Interviewer: How does an antibody grip a site that mixes acidic side chains, an exposed histidine and a hydrophobic patch? The target is a heavy-metal-associated domain-containing protein from Staphylococcus auricularis.

Its sequence is: MKQTKTIYLEPVKDQTEGEHIETTLTHLIGADRVAFNDNPDEIEIEFDTPMNLNTLEKTVYDLGCTVLY

The starting Fv is: VH: EVQLQQSGPELVKPGASVKISCKASGYDFIDKGMNWMKQSPEKSLEWIGEINPKFLRTTDNQKFKAKATLTVDKSSSTAYMQLKSLTSEDSAVYYCARVPFKYWGQGTSVTVSS VL: DIVLTQSPASLAVSLGQRATISCRASESVEYYGNNVLQWYQQKPGQPPKVLIYAATYLQSGVPARFSGSGSGTDFSLNIHPVEEDDIAMYFCQQQKPFPYTFGGGTKLEIK

Designer: It has to match charges, satisfy polar groups and cover nonpolar surface, all in one pose. Every structure and binding effect here is a prediction, and none is an experimental finding. HC and LC mark the binder's heavy and light chains, unprefixed residues are the target's, and numbering runs sequentially along each chain.

Interviewer: What happens with HC F55→G / LC Y32→F / LC A54→R?

Designer: It ranks far worse than the start, which remains the incumbent, our best design so far. Originally HC F55 rests against E19 and E22, LC Y32 meets T24, L28 and T59, and LC A54 grazes I29 and P50. The mutant cannot be placed reliably, so no single edit can be blamed.

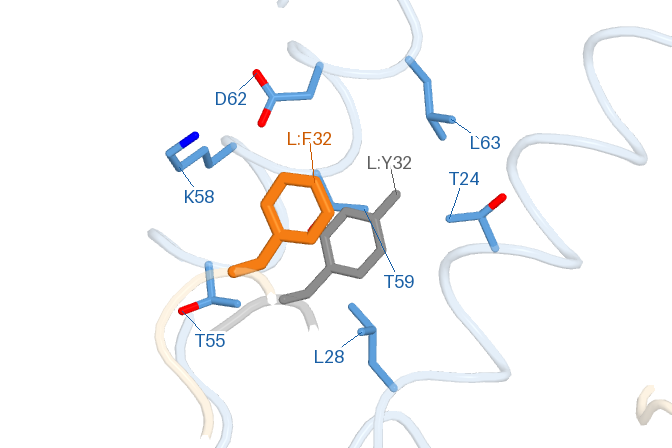
LC Y32→F is shown near T24, L28 and T59, with the old side chain gray, the new one orange and target residues blue. Dashes in these pictures mark polar contacts in a single prediction; the text counts only contacts that most of the models share.

Interviewer: And LC Y31→W / LC N34→W?

Designer: This pair is predicted to boost binding and becomes the incumbent. LC W31 keeps the tyrosine's contact with L28 and adds T24 and H27, while LC W34 extends from I29 and P50 to M51. Elsewhere, HC N52 gains a hydrogen bond to T23 and LC Y32 reaches D62 and L63, though LC V36 leaves I29. The broad indole rings probably bury more nonpolar surface, but their contributions cannot be separated.

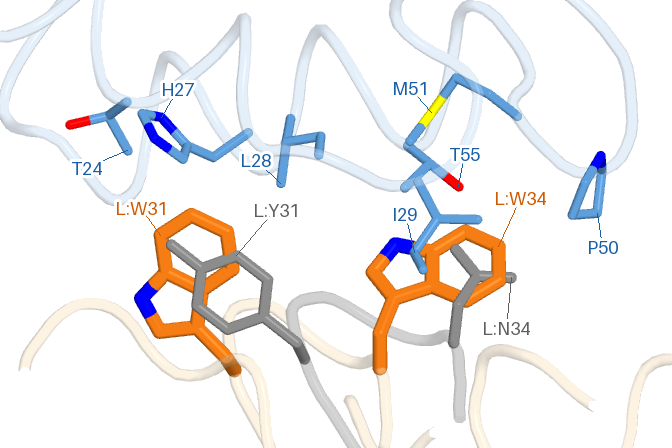
LC Y31→W / LC N34→W appears with T24, H27, L28, I29, P50 and M51.

Interviewer: How does HC D31→H / HC F55→T fare?

Designer: It is predicted to bind much more weakly. HC H31 lies against R33 as the aspartate does, but HC T55 retains only E19, losing E22, and the HC N52 bond to T23 disappears. Threonine may be too short to span both glutamates as a ring can.

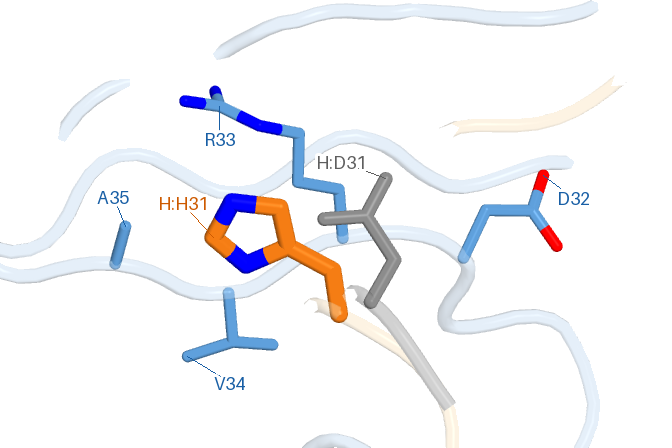
HC D31→H is drawn beside D32, R33 and V34.

Interviewer: What about LC Y57→V / LC P97→N?

Designer: The prediction is strongly deleterious. In the incumbent, LC Y57 sits against P50 and LC P97 against H27. Losing an aromatic face and a loop-stiffening proline could both matter, but the mutant has no dependable pose to check.

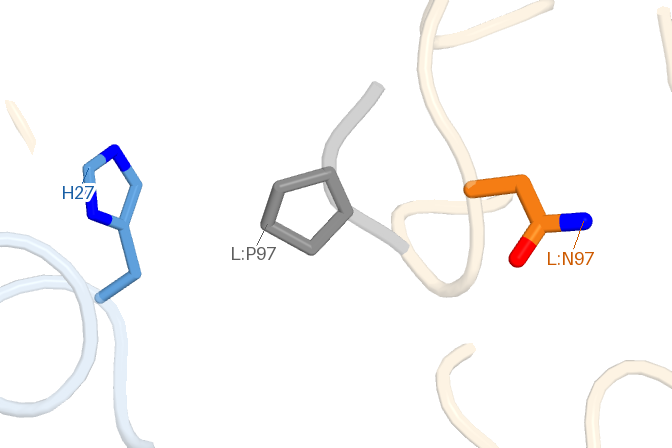
LC P97→N is laid onto the incumbent's pose beside H27.

Interviewer: What does HC F55→Y / LC W34→V do?

Designer: It ranks far worse. HC Y55 still touches E19 and trades packing against E22 for a hydrogen bond. LC V34 loses the tryptophan's hold on I29, P50 and M51, and LC Y32 leaves D62 and L63, although LC V36 gains I29 and LC Y57 gains T49. Uncovering the hydrophobic patch seems the likelier cost.

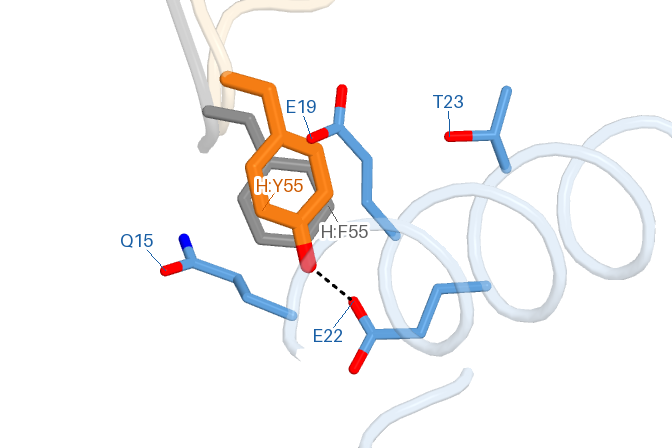
HC F55→Y is shown with E19, E22 and T23.

Interviewer: And HC K54→N / HC F55→K / LC Y32→I?

Designer: Together they are predicted to diminish binding sharply, and no trustworthy pose emerges. The edits remove HC K54's salt bridge to E22, the ring over E19 and E22, and a tyrosine touching T24, L28, T59, D62 and L63. Any of these losses could contribute.

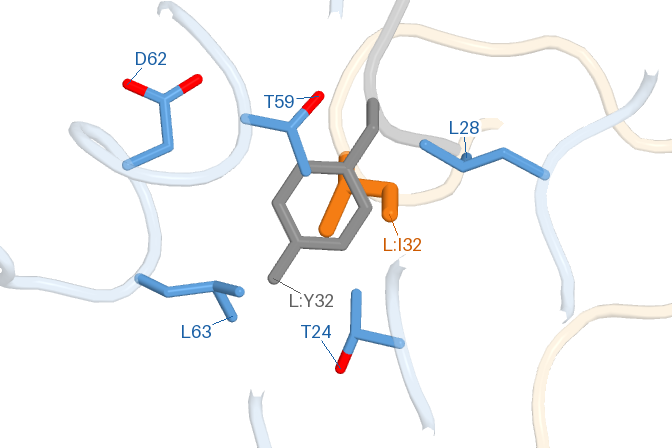
LC Y32→I appears among T24, L28, T59, D62 and L63.

Interviewer: Where does HC K32→R / HC V99→L / LC W31→Y land?

Designer: It ranks worse than the incumbent. HC R32 bonds to the backbone of A31 and D32 instead of T26 and A31, and HC L99 touches H27 as valine does. LC Y31 keeps L28 but gives up T24 and H27. The contacts with T23, D62 and L63 that accompany the tryptophan pair also vanish, while LC V36 gains I29 and LC F98 gains H27. This suggests that LC W31 matters, without isolating it.

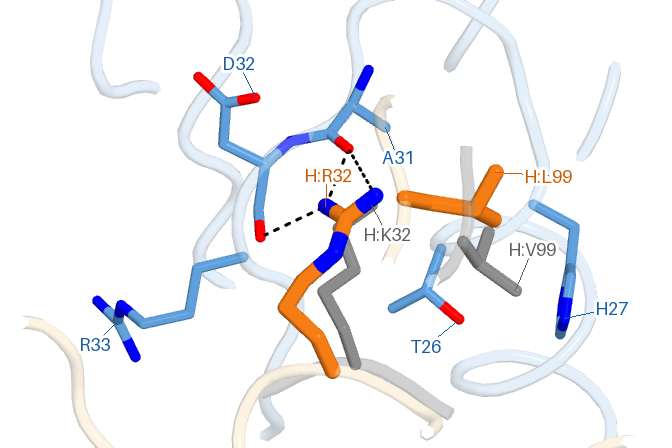
HC K32→R / HC V99→L is drawn with T26, H27, A31 and D32.

Interviewer: What is the verdict on HC E50→D / LC Y100→F?

Designer: Much weaker binding is predicted, with no reliable placement. HC E50 hydrogen-bonds to H27 in the incumbent, and LC Y100 brushes the same histidine. Aspartate keeps the charge but may lack the reach, while phenylalanine removes a nearby hydroxyl. Even conservative swaps can upset hydrogen-bond geometry.

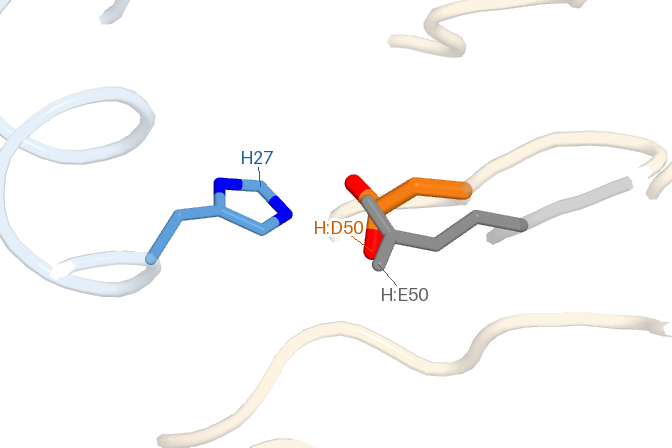
HC E50→D is shown next to H27.

Interviewer: How about HC K32→R / HC F55→N?

Designer: That mutant ranks far worse. The incumbent's HC K32 bonds to the backbone of T26 and A31, and HC F55 covers E19 and E22. The new contacts are too uncertain to read, though the result fits a preference for a ring at HC position 55.

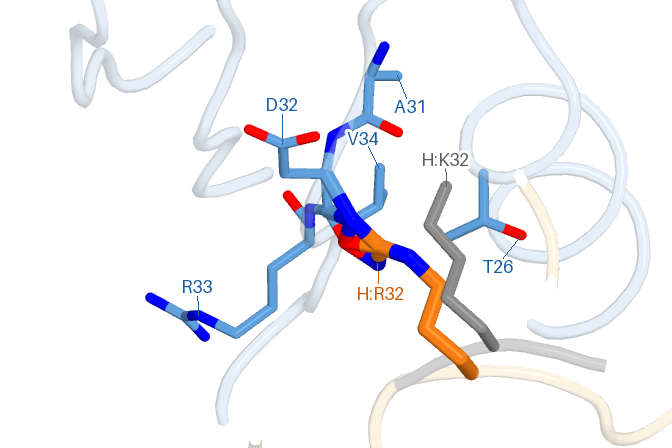
HC K32→R appears near T26, A31 and D32.

Interviewer: And HC N52→Y / HC K54→N?

Designer: These edits are predicted to be highly deleterious. Both new side chains hydrogen-bond to E22, replacing HC N52's bond to T23 and HC K54's salt bridge to E22. HC K32 also shifts a backbone bond from T26 to D32, and LC Y32 loses L63. Neutral donors may be poor substitutes for a positive charge beside this acidic helix.

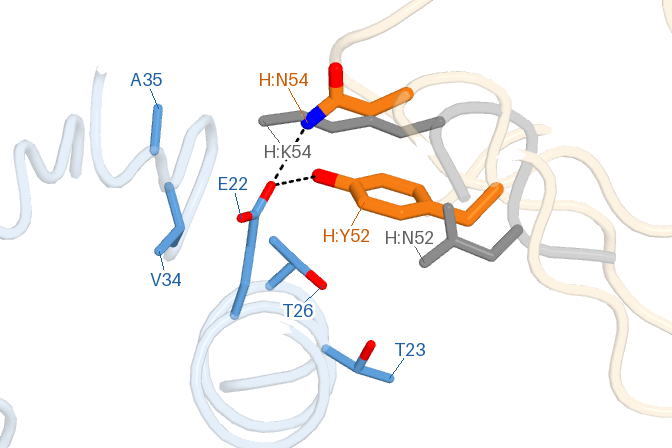
HC N52→Y / HC K54→N is drawn with E22, T23 and T26.

Interviewer: What comes of LC Y32→I / LC P97→K?

Designer: It ranks far worse and has no convincing pose. Isoleucine probably cannot bridge the helices carrying T24 and T59 as LC Y32 does, and a flexible, charged lysine replaces the compact proline against H27. Either could be responsible.

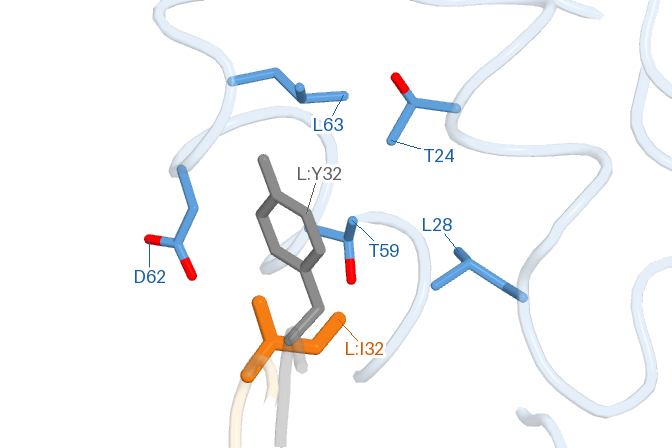
LC Y32→I is overlaid on the incumbent's pose near T24, L28 and T59.

Interviewer: How does HC P100→N / LC F98→D compare?

Designer: It is predicted to bind more tightly and takes over as the incumbent. HC N100, in the third heavy-chain binding loop, skims T26, H27 and L28, where proline makes no lasting contact. LC D98 gives up a faint touch on H27. HC K32's bond to T26 and LC P97's contact with H27 also go, so the contacts do not explain the gain.

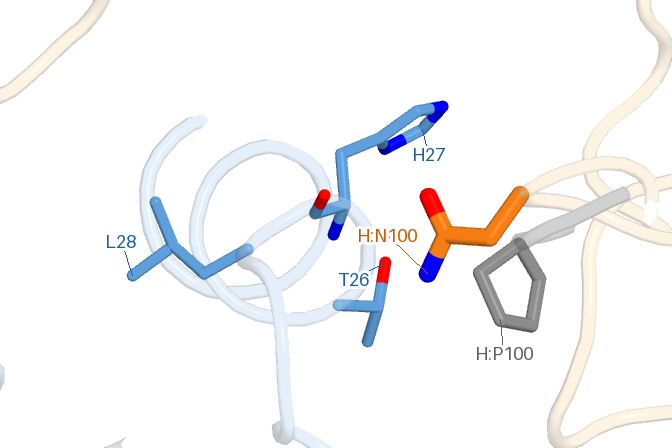
HC P100→N is shown beside T26, H27 and L28.

Interviewer: What about HC K54→G / LC Y100→Q?

Designer: The pair is predicted to diminish binding greatly. Glycine cannot form the salt bridge to E22, and glutamine replaces a ring at the edge of H27. The lost charge is again a suspect, but the mutant's pose is unresolved.

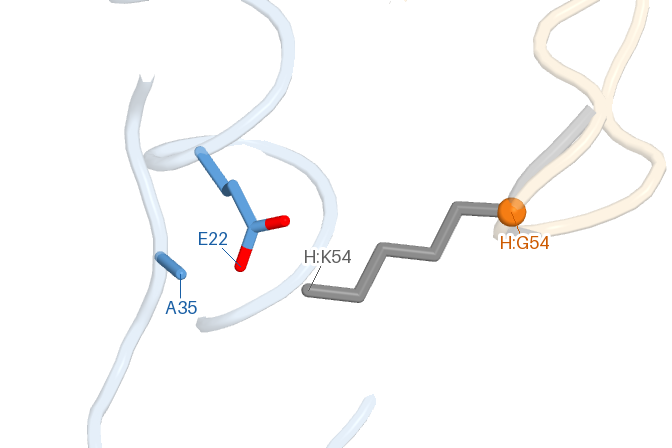
HC K54→G is laid onto the incumbent's pose near E22 and A35.

Interviewer: And HC D31→Y / LC W34→F / LC P99→R?

Designer: This set is predicted to be beneficial and is carried forward. HC Y31 keeps the contact with R33 and adds a hydrogen bond. LC F34 drops the tryptophan's contact with T55 but still covers I29, P50 and M51, so a smaller aromatic seems sufficient. LC R99, like the proline, has no persistent target contact. HC K32 and HC N100 gain backbone bonds to T26 and H27 respectively, and LC Y32 exchanges D62 for L28. The added hydrogen bonds may help, but no edit earns the credit alone.

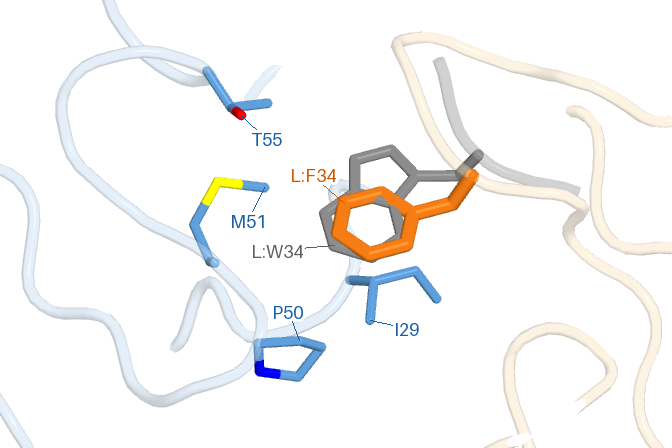
LC W34→F appears with I29, P50, M51 and T55.

Interviewer: What happens with HC F55→Y / HC K102→D?

Designer: It is predicted to be neutral, so the incumbent stays. HC Y55 preserves the packing against E19 and E22 and adds a hydrogen bond to E22, while neither residue at HC position 102 steadily touches the target. HC K54 loses its packing against E22, and HC K32 trades backbone bonds to T26 and A31 for D32. Tyrosine appears tolerable, which points to LC W34→V as the likelier problem in the earlier pairing.

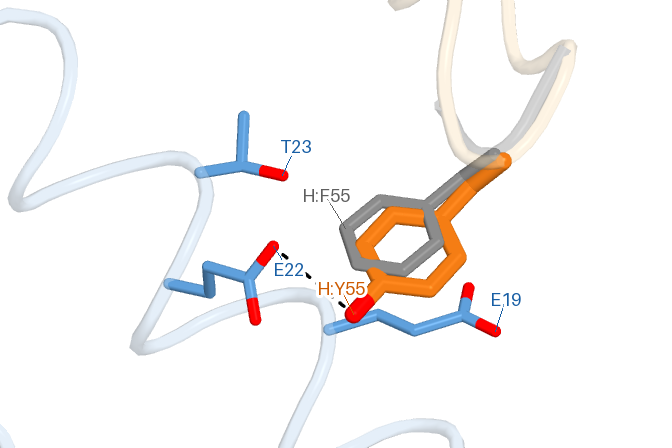
HC F55→Y is drawn beside E19, E22 and T23.

Interviewer: Which design ranks best overall?

Designer: The one carrying HC D31→Y / HC P100→N / LC Y31→W / LC N34→F / LC F98→D / LC P99→R. It ranks far better than the start, and its interface is confidently predicted.

Its sequence is: VH: EVQLQQSGPELVKPGASVKISCKASGYDFIYKGMNWMKQSPEKSLEWIGEINPKFLRTTDNQKFKAKATLTVDKSSSTAYMQLKSLTSEDSAVYYCARVNFKYWGQGTSVTVSS VL: DIVLTQSPASLAVSLGQRATISCRASESVEWYGFNVLQWYQQKPGQPPKVLIYAATYLQSGVPARFSGSGSGTDFSLNIHPVEEDDIAMYFCQQQKPDRYTFGGGTKLEIK

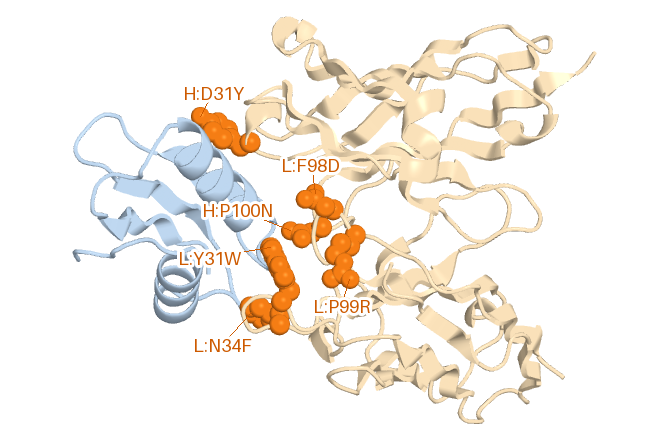
The whole complex shows the target in pale blue, the binder in pale orange and side chains that differ from the start as orange spheres.

Interviewer: So what does this target want from a binder?

Designer: The predictions favor aromatic cover from the light chain: LC W31 over T24, H27 and L28, LC Y32 between T24 and T59, and phenylalanine or tryptophan at LC position 34 over I29, P50 and M51.

Along the acidic helix, they favor positive charges beside a ring, with HC K54 pairing with E22, HC R57 with E19, and phenylalanine or tyrosine at HC position 55. Polar partners complete the modelled fit: HC E50 and LC Y100 for H27, HC N52 for T23, HC Y31 and HC D28 for R33, and HC K32 and HC N100 for the target's backbone.

They disfavor mutants that remove the ring at HC position 55 or LC position 34, neutralize HC K54, shorten HC E50, or replace LC Y32 or LC P97. Because every mutant combines edits, each of these preferences remains an inference.